The target is a bacterial DUF4258 domain-containing protein.

Target sequence: MTRIIYTVHAKERMAVRGITDQMVHEALEVPDERGIGYGSRTLAYRRFAQGRIKVVYVEEKEQIVVITVMWED

Starting antibody Fv, numbered sequentially along each chain: VH: EVQLVESGGGLVKPGGSLRLSCAASGYTTKGYAIHWVRQAPGKGLEWIGYITVNGGYKHYNEKFKTRFTISVDKAKNSAYLQMNSLRAEDTAVYYCTRESNSIDSIEYWGQGTLVTVSS VL: DIQMTQSPSSLSASVGDRVTITCRASEDIYGILAWYQQKPGKVPKLLIYDASTLQTGVPSRFSGTGSGTDYTLTISSLQPEDVATYFCQQSFDTNYTFGQGTKLEIK

In silico complex, binder last:
Amino acid sequence: MTRIIYTVHAKERMAVRGITDQMVHEALEVPDERGIGYGSRTLAYRRFAQGRIKVVYVEEKEQIVVITVMWED
Amino acid sequence: EVQLVESGGGLVKPGGSLRLSCAASGYTTKGYAIHWVRQAPGKGLEWIGYITVNGGYKHYNEKFKTRFTISVDKAKNSAYLQMNSLRAEDTAVYYCTRESNSIDSIEYWGQGTLVTVSS
Amino acid sequence: DIQMTQSPSSLSASVGDRVTITCRASEDIYGILAWYQQKPGKVPKLLIYDASTLQTGVPSRFSGTGSGTDYTLTISSLQPEDVATYFCQQSFDTNYTFGQGTKLEIK
């Protein structure tokens, strides 16, 4: 099982932006699009009724580290 | 179009107080944050803090936390910067700025309002 | 706090030159870095966010690169209207910080 770890920044952005842990988990598990981010980052996109989110993360051995999360316009 | 208009700047004596206003237009259903940034004459940019428009969630640069307060009036689409115990080094142009929930950066800048702290 | 150090503090270059400005963070900011342009007498304007993404309406001669702690703004062919002070900013930490600025002039 892959653990999901959040940076302090990601947790702050989720709180400020009203993006929940469940939304992030669903975007990581069943993204509607994946992309390559800047540097070693990976992108996962997922549409919800409220809008589409982008999850910026890096993959490590036994875990995923979420760097930031935002709404896509 | 996003527009941000600051007001309330002027001359104030050391130890005084002043409240700056920021009238904002152009918003999204997902909300945004208003940041205050200042620039002393001939100097660089200094971040003061932000408030979210919908939830009142705030963060301050620790340097200003005891003297400055950011607030929002959602009904008027306005944000405020209350500055107390002003010092000469607080002389600067104060910008109201906006960060949307779609990027991790300040996107839009107001025109600024000048605050001069002098005897 | 994450300190942002720009270099050089100022530079002078000719129209058509390739210009680079560097920005160093005191710790990893994971590419959550913006570049701002402030022309004389004007307010700052966002050029680049997420280290390398151009804001809408920014000319393609501007580009950003870098990762970890070291970031670079490049102007591929300097134009007269690019006279400005350039600032980097990190927004990864809860306390946003700007670099001290780089003043760019035309010879």

All structures and outcomes below are computed rather than measured, and real binding may differ.

## Mutant 1

After L:p.Tyr30Gly/L:p.Tyr96Gly, predicted binding is reduced (L: marks the light chain, H: the heavy chain, and target residues carry no prefix). In CDR-L1, L:Gly30 keeps the backbone hydrogen bond to Arg41 but loses the tyrosine's packing against Ile67. In CDR-L3, L:Gly96 gives up the hydrogen bond to Arg13. Removing both rings plausibly loosens the interface, although their contributions cannot be separated.

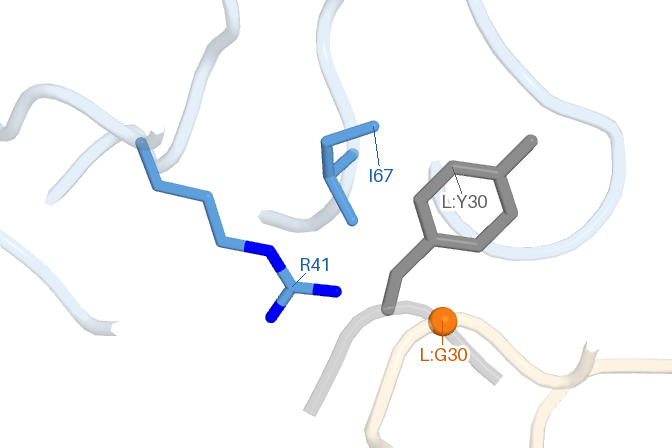
L:p.Tyr30Gly near Arg41 and Ile67, with the old side chain gray, the new residue orange and target residues blue. These views use one predicted model apiece and draw its polar contacts as dashes; the text follows the consensus of the predictions, so the two can differ.

## Mutant 2

In the model, H:p.Asn54Arg likely leaves complex formation unaffected. Neither side chain at this CDR-H2 position makes lasting contact with the target, which may explain why the added charge matters little.

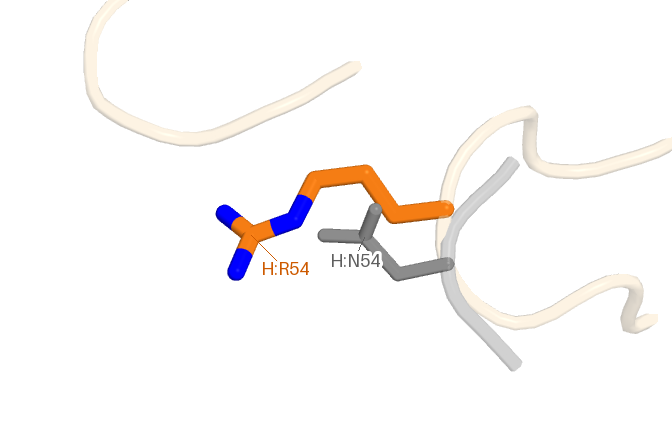
H:p.Asn54Arg, with no target residue near enough to draw.

## Mutant 3

With L:p.Tyr30Lys/L:p.Ser52Tyr, the antibody is predicted to bind about as tightly as the parent. L:Lys30 retains the backbone bond to Arg41 but not the Ile67 contact, while L:Tyr52 in CDR-L2 rests against Tyr38, as the serine does. An aromatic ring at L:30 thus seems dispensable.

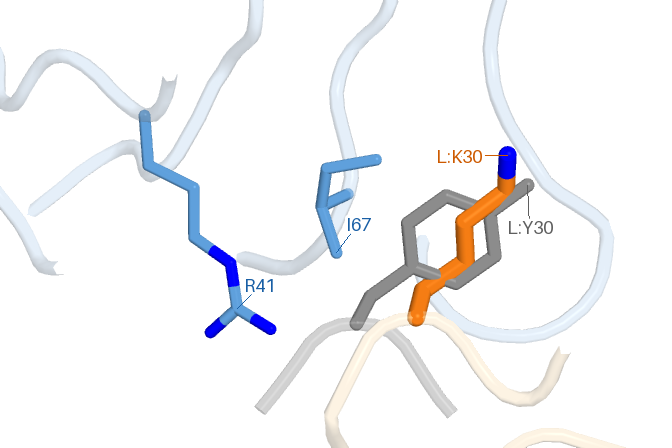
L:p.Tyr30Lys near Arg41 and Ile67.

## Mutant 4

Computed binding falls after H:p.Ser100Tyr. Serine and tyrosine at this CDR-H3 position both only graze Arg17, so the contacts do not explain the loss.

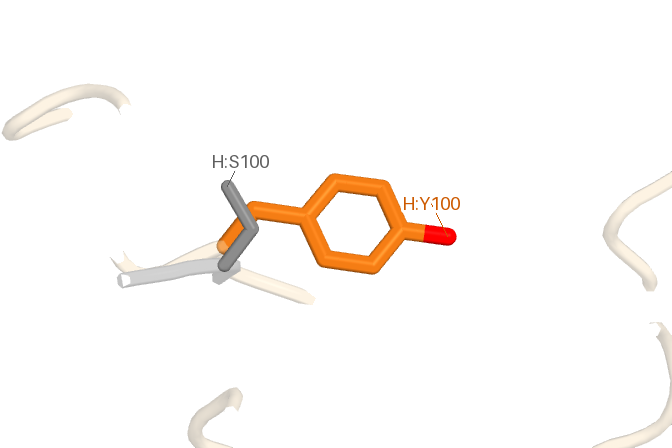
H:p.Ser100Tyr, with no target residue within drawing range.

## Mutant 5

H:p.Ser100Gly/L:p.Tyr30Lys is expected to have little effect on complex formation. H:Gly100 turns a marginal contact with Arg17 into a backbone hydrogen bond, while L:Lys30 again loses Ile67. The changes may offset each other, or each may be minor.

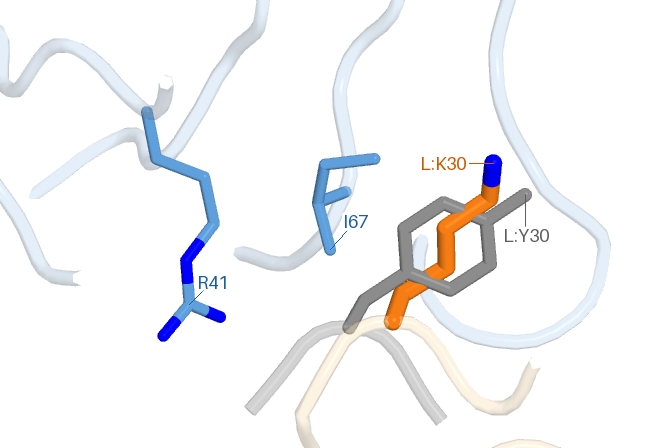
L:p.Tyr30Lys beside Arg41 and Ile67.

## Mutant 6

With L:p.Ser52Trp, the modelled antibody appears to bind just as tightly. Tryptophan lies against Tyr38, as serine does, suggesting that extra bulk here is tolerated but brings no benefit.

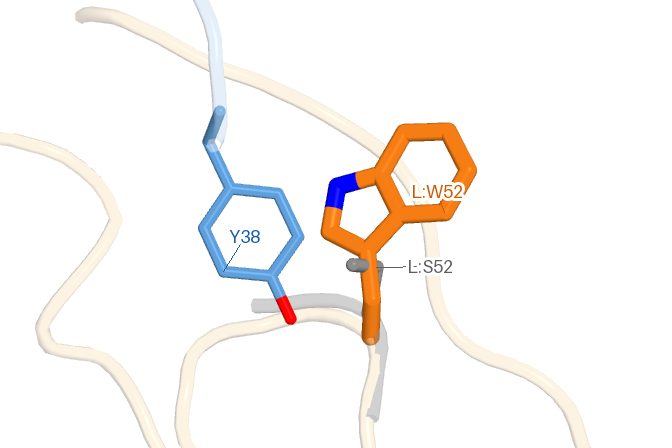
L:p.Ser52Trp beside Tyr38.

## Mutant 7

After H:p.Glu99Trp/H:p.Asp104Lys, predicted binding is greatly reduced. In the parent's CDR-H3, H:Glu99 forms salt bridges with Arg13 and Arg17, while H:Asp104 pairs with Arg17 and hydrogen-bonds to His9 and Thr68. The mutant cannot be placed reliably on the target, so its contacts are unknown. A bulky ring and a positive charge presumably suit this basic patch poorly. The starting design remains the parent.

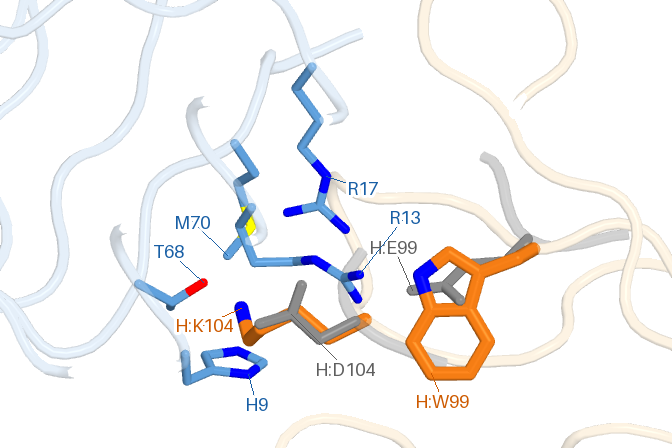
H:p.Glu99Trp/H:p.Asp104Lys laid onto the parent's pose, with His9, Arg13, Arg17, Thr68 and Met70.

## Mutant 8

L:p.Gly31Leu is predicted to favor complex formation. Glycine at this CDR-L1 position scarcely reaches Arg41, whereas leucine packs against both Tyr38 and Arg41. Its nonpolar side chain probably covers surface on the aromatic ring and the arginine's aliphatic stem that glycine leaves exposed. The gain comes despite loss of the H:Glu99 bridge to Arg17 and the L:Ile32 contact with Thr68. This mutant becomes the parent.

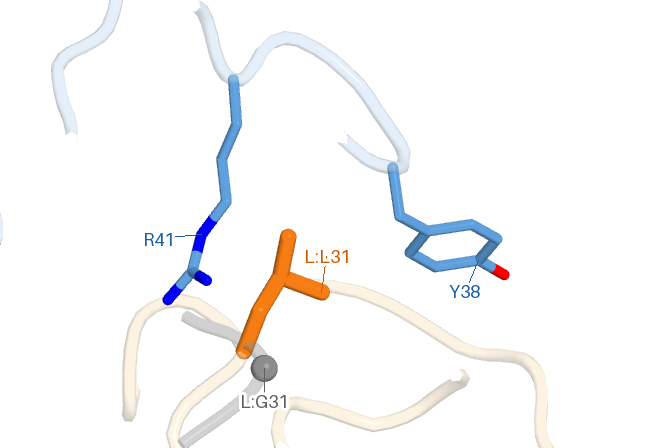
L:p.Gly31Leu with Tyr38 and Arg41.

## Mutant 9

With L:p.Leu31Glu/L:p.Tyr96Met, the antibody is expected to bind about as tightly. L:Glu31 keeps the Tyr38 packing and forms a salt bridge with Arg41, but L:Asp50 loses its own bridge to that arginine, so one ion pair may simply replace another. L:Met96 loses the hydrogen bond to Arg13, while H:Glu99 regains its bridge to Arg17. Neither mutation is retained.

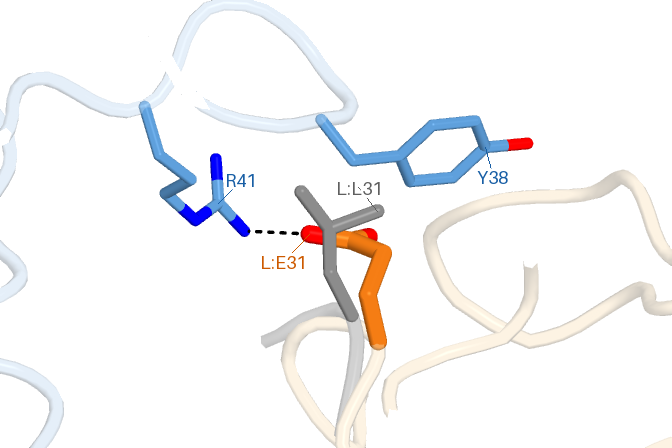
L:p.Leu31Glu with Tyr38 and Arg41.

## Mutant 10

H:p.Lys30Asn/H:p.Tyr57Leu likely leaves modelled complex formation unaffected. In CDR-H1, H:Asn30 preserves the lysine's packing against Trp71. In CDR-H2, H:Leu57 only brushes Ala15 and Val16, against which the tyrosine packs. New contacts from H:Asn101 to Arg17 and Trp71 may compensate, and the parent is kept.

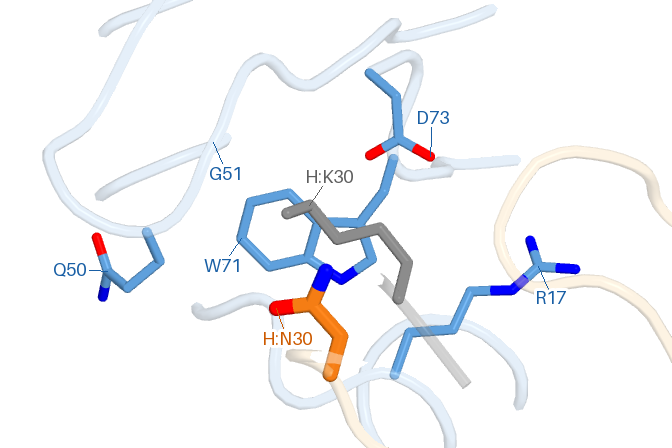
H:p.Lys30Asn with Arg17, Gln50, Gly51, Trp71 and Asp73.

## Mutant 11

After H:p.Tyr50Arg/H:p.Tyr57Met, predicted binding is essentially unchanged. H:Arg50 in CDR-H2 converts a hydrogen bond with Glu12 into a salt bridge but also sits close to Arg13, so attraction and repulsion may cancel. H:Met57 keeps the Ala15 contact and loses Val16. The parent again stands.

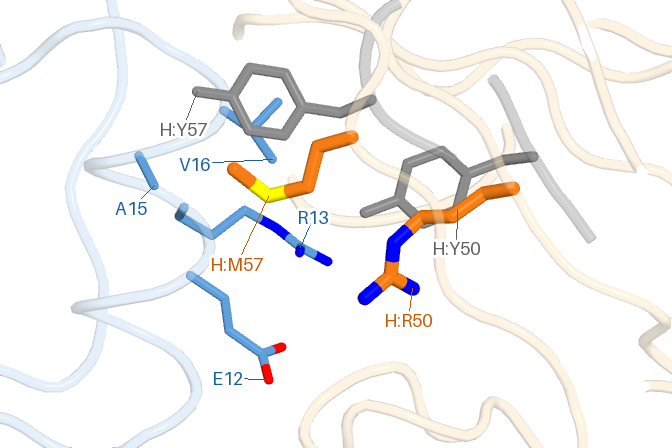
H:p.Tyr50Arg/H:p.Tyr57Met with Glu12, Arg13, Ala15 and Val16.

## Mutant 12

H:p.Ser102Thr/L:p.Phe92His is predicted to disfavor complex formation strongly. In the parent, H:Ser102 hydrogen-bonds to Asp73, and L:Phe92 in CDR-L3 packs against Thr7 and His9, with a backbone bond to the latter. These interactions give way to glancing contacts, of H:Thr102 with Met70 and Trp71 and of L:His92 with Thr7 and His9. The branched threonine, the smaller and more polar histidine, or both could be responsible. Both are discarded.

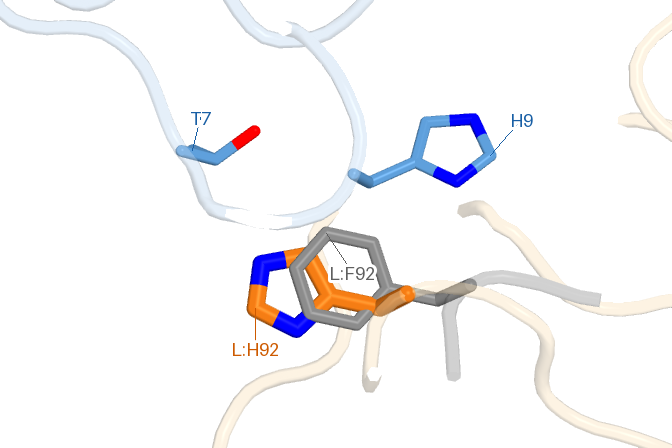
L:p.Phe92His with Thr7 and His9.

## Mutant 13

With H:p.Asn101Gln/L:p.Tyr30Arg, the modelled antibody appears to bind more tightly. L:Arg30 keeps the backbone bond to Arg41 and, unlike lysine, the packing against Ile67, while adding a salt bridge with Glu60. H:Gln101 in CDR-H3 maintains the backbone pairing with Trp71, now also packs against that residue, and trades packing against Arg17 for a backbone hydrogen bond. Either mutation could account for the gain, and both pass into the new parent.

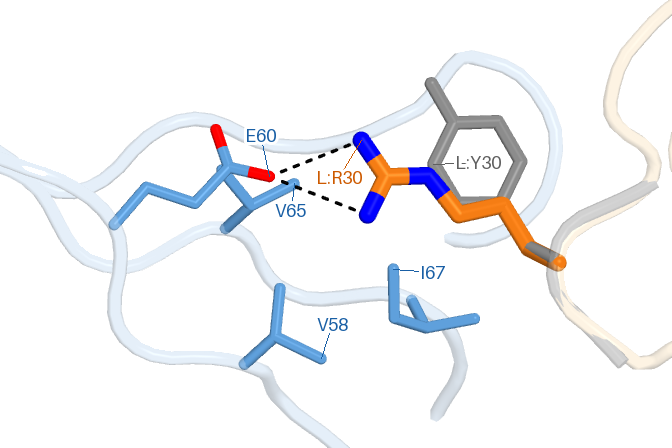
L:p.Tyr30Arg with Val58, Glu60, Val65 and Ile67.

## Mutant 14

Computed binding improves after L:p.Ser52Ala/L:p.Tyr96Trp. L:Ala52 still lies against Tyr38, while L:Trp96 loses the hydrogen bond to Arg13 and hardly contacts it, so the mutated residues' own contacts do not explain the gain. The benefit may be indirect: H:Glu99 now packs against Arg13, L:Thr94 hydrogen-bonds to Glu12, and H:Lys30 bonds to the Gln50 backbone. Both mutations are carried forward.

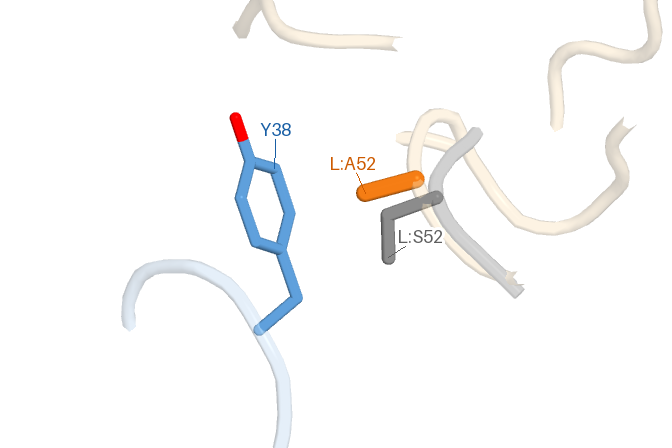
L:p.Ser52Ala beside Tyr38.

## Mutant 15

H:p.Asp104Leu is expected to disfavor complex formation severely. Leucine packs against Thr68 and Met70 but cannot reproduce the aspartate's hydrogen bonds to His9 and Thr68 or its salt bridge with Arg17. Because this mutation stands alone, it gives the clearest indication that nonpolar packing cannot replace the carboxylate here. The parent is kept.

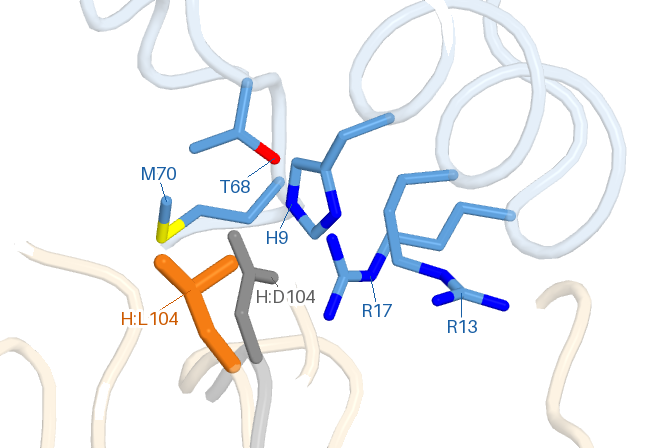
H:p.Asp104Leu with His9, Arg13, Arg17, Thr68 and Met70.

## The resulting design

The best design is mutant 14, which carries H:p.Asn101Gln/L:p.Tyr30Arg/L:p.Gly31Leu/L:p.Ser52Ala/L:p.Tyr96Trp. It is predicted to bind far better than the starting antibody, and its interface is modelled with confidence.

Final sequence: VH: EVQLVESGGGLVKPGGSLRLSCAASGYTTKGYAIHWVRQAPGKGLEWIGYITVNGGYKHYNEKFKTRFTISVDKAKNSAYLQMNSLRAEDTAVYYCTRESQSIDSIEYWGQGTLVTVSS VL: DIQMTQSPSSLSASVGDRVTITCRASEDIRLILAWYQQKPGKVPKLLIYDAATLQTGVPSRFSGTGSGTDYTLTISSLQPEDVATYFCQQSFDTNWTFGQGTKLEIK

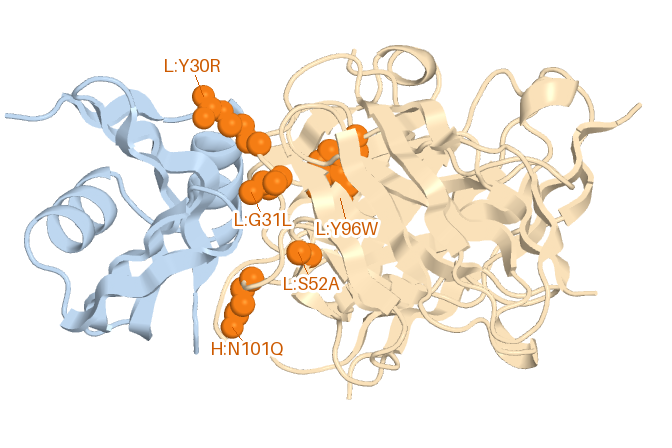
The final complex, with the target pale blue, the antibody pale orange and side chains that differ from the start as orange spheres.

## What the target asks of a binder

Above all, the predictions favor an acidic CDR-H3 facing the helix that bears His9, Arg13 and Arg17. H:Asp104 is the best-supported anchor, accompanied by H:Glu99 and by the backbone pairing of H:Gln101 with Trp71. Against the target's strands, they favor a side chain at L:31 that reaches Tyr38 and Arg41, with leucine the only gain isolated to a single mutation. Arginine at L:30, spanning Ile67 and Glu60, is favored in combination with H:Gln101, as is tryptophan at L:96 with alanine at L:52.

The predictions argue against replacing H:Asp104 with a nonpolar residue, removing both CDR-H3 acids, placing tyrosine at H:100, or cutting both L:30 and L:96 back to glycine. They also support keeping the small, polar H:Ser102 and the aromatic L:Phe92, whose joint replacement is costly. Larger rings at L:52, or new salt bridges that displace an existing one or sit beside a like charge, bring no apparent gain in the model.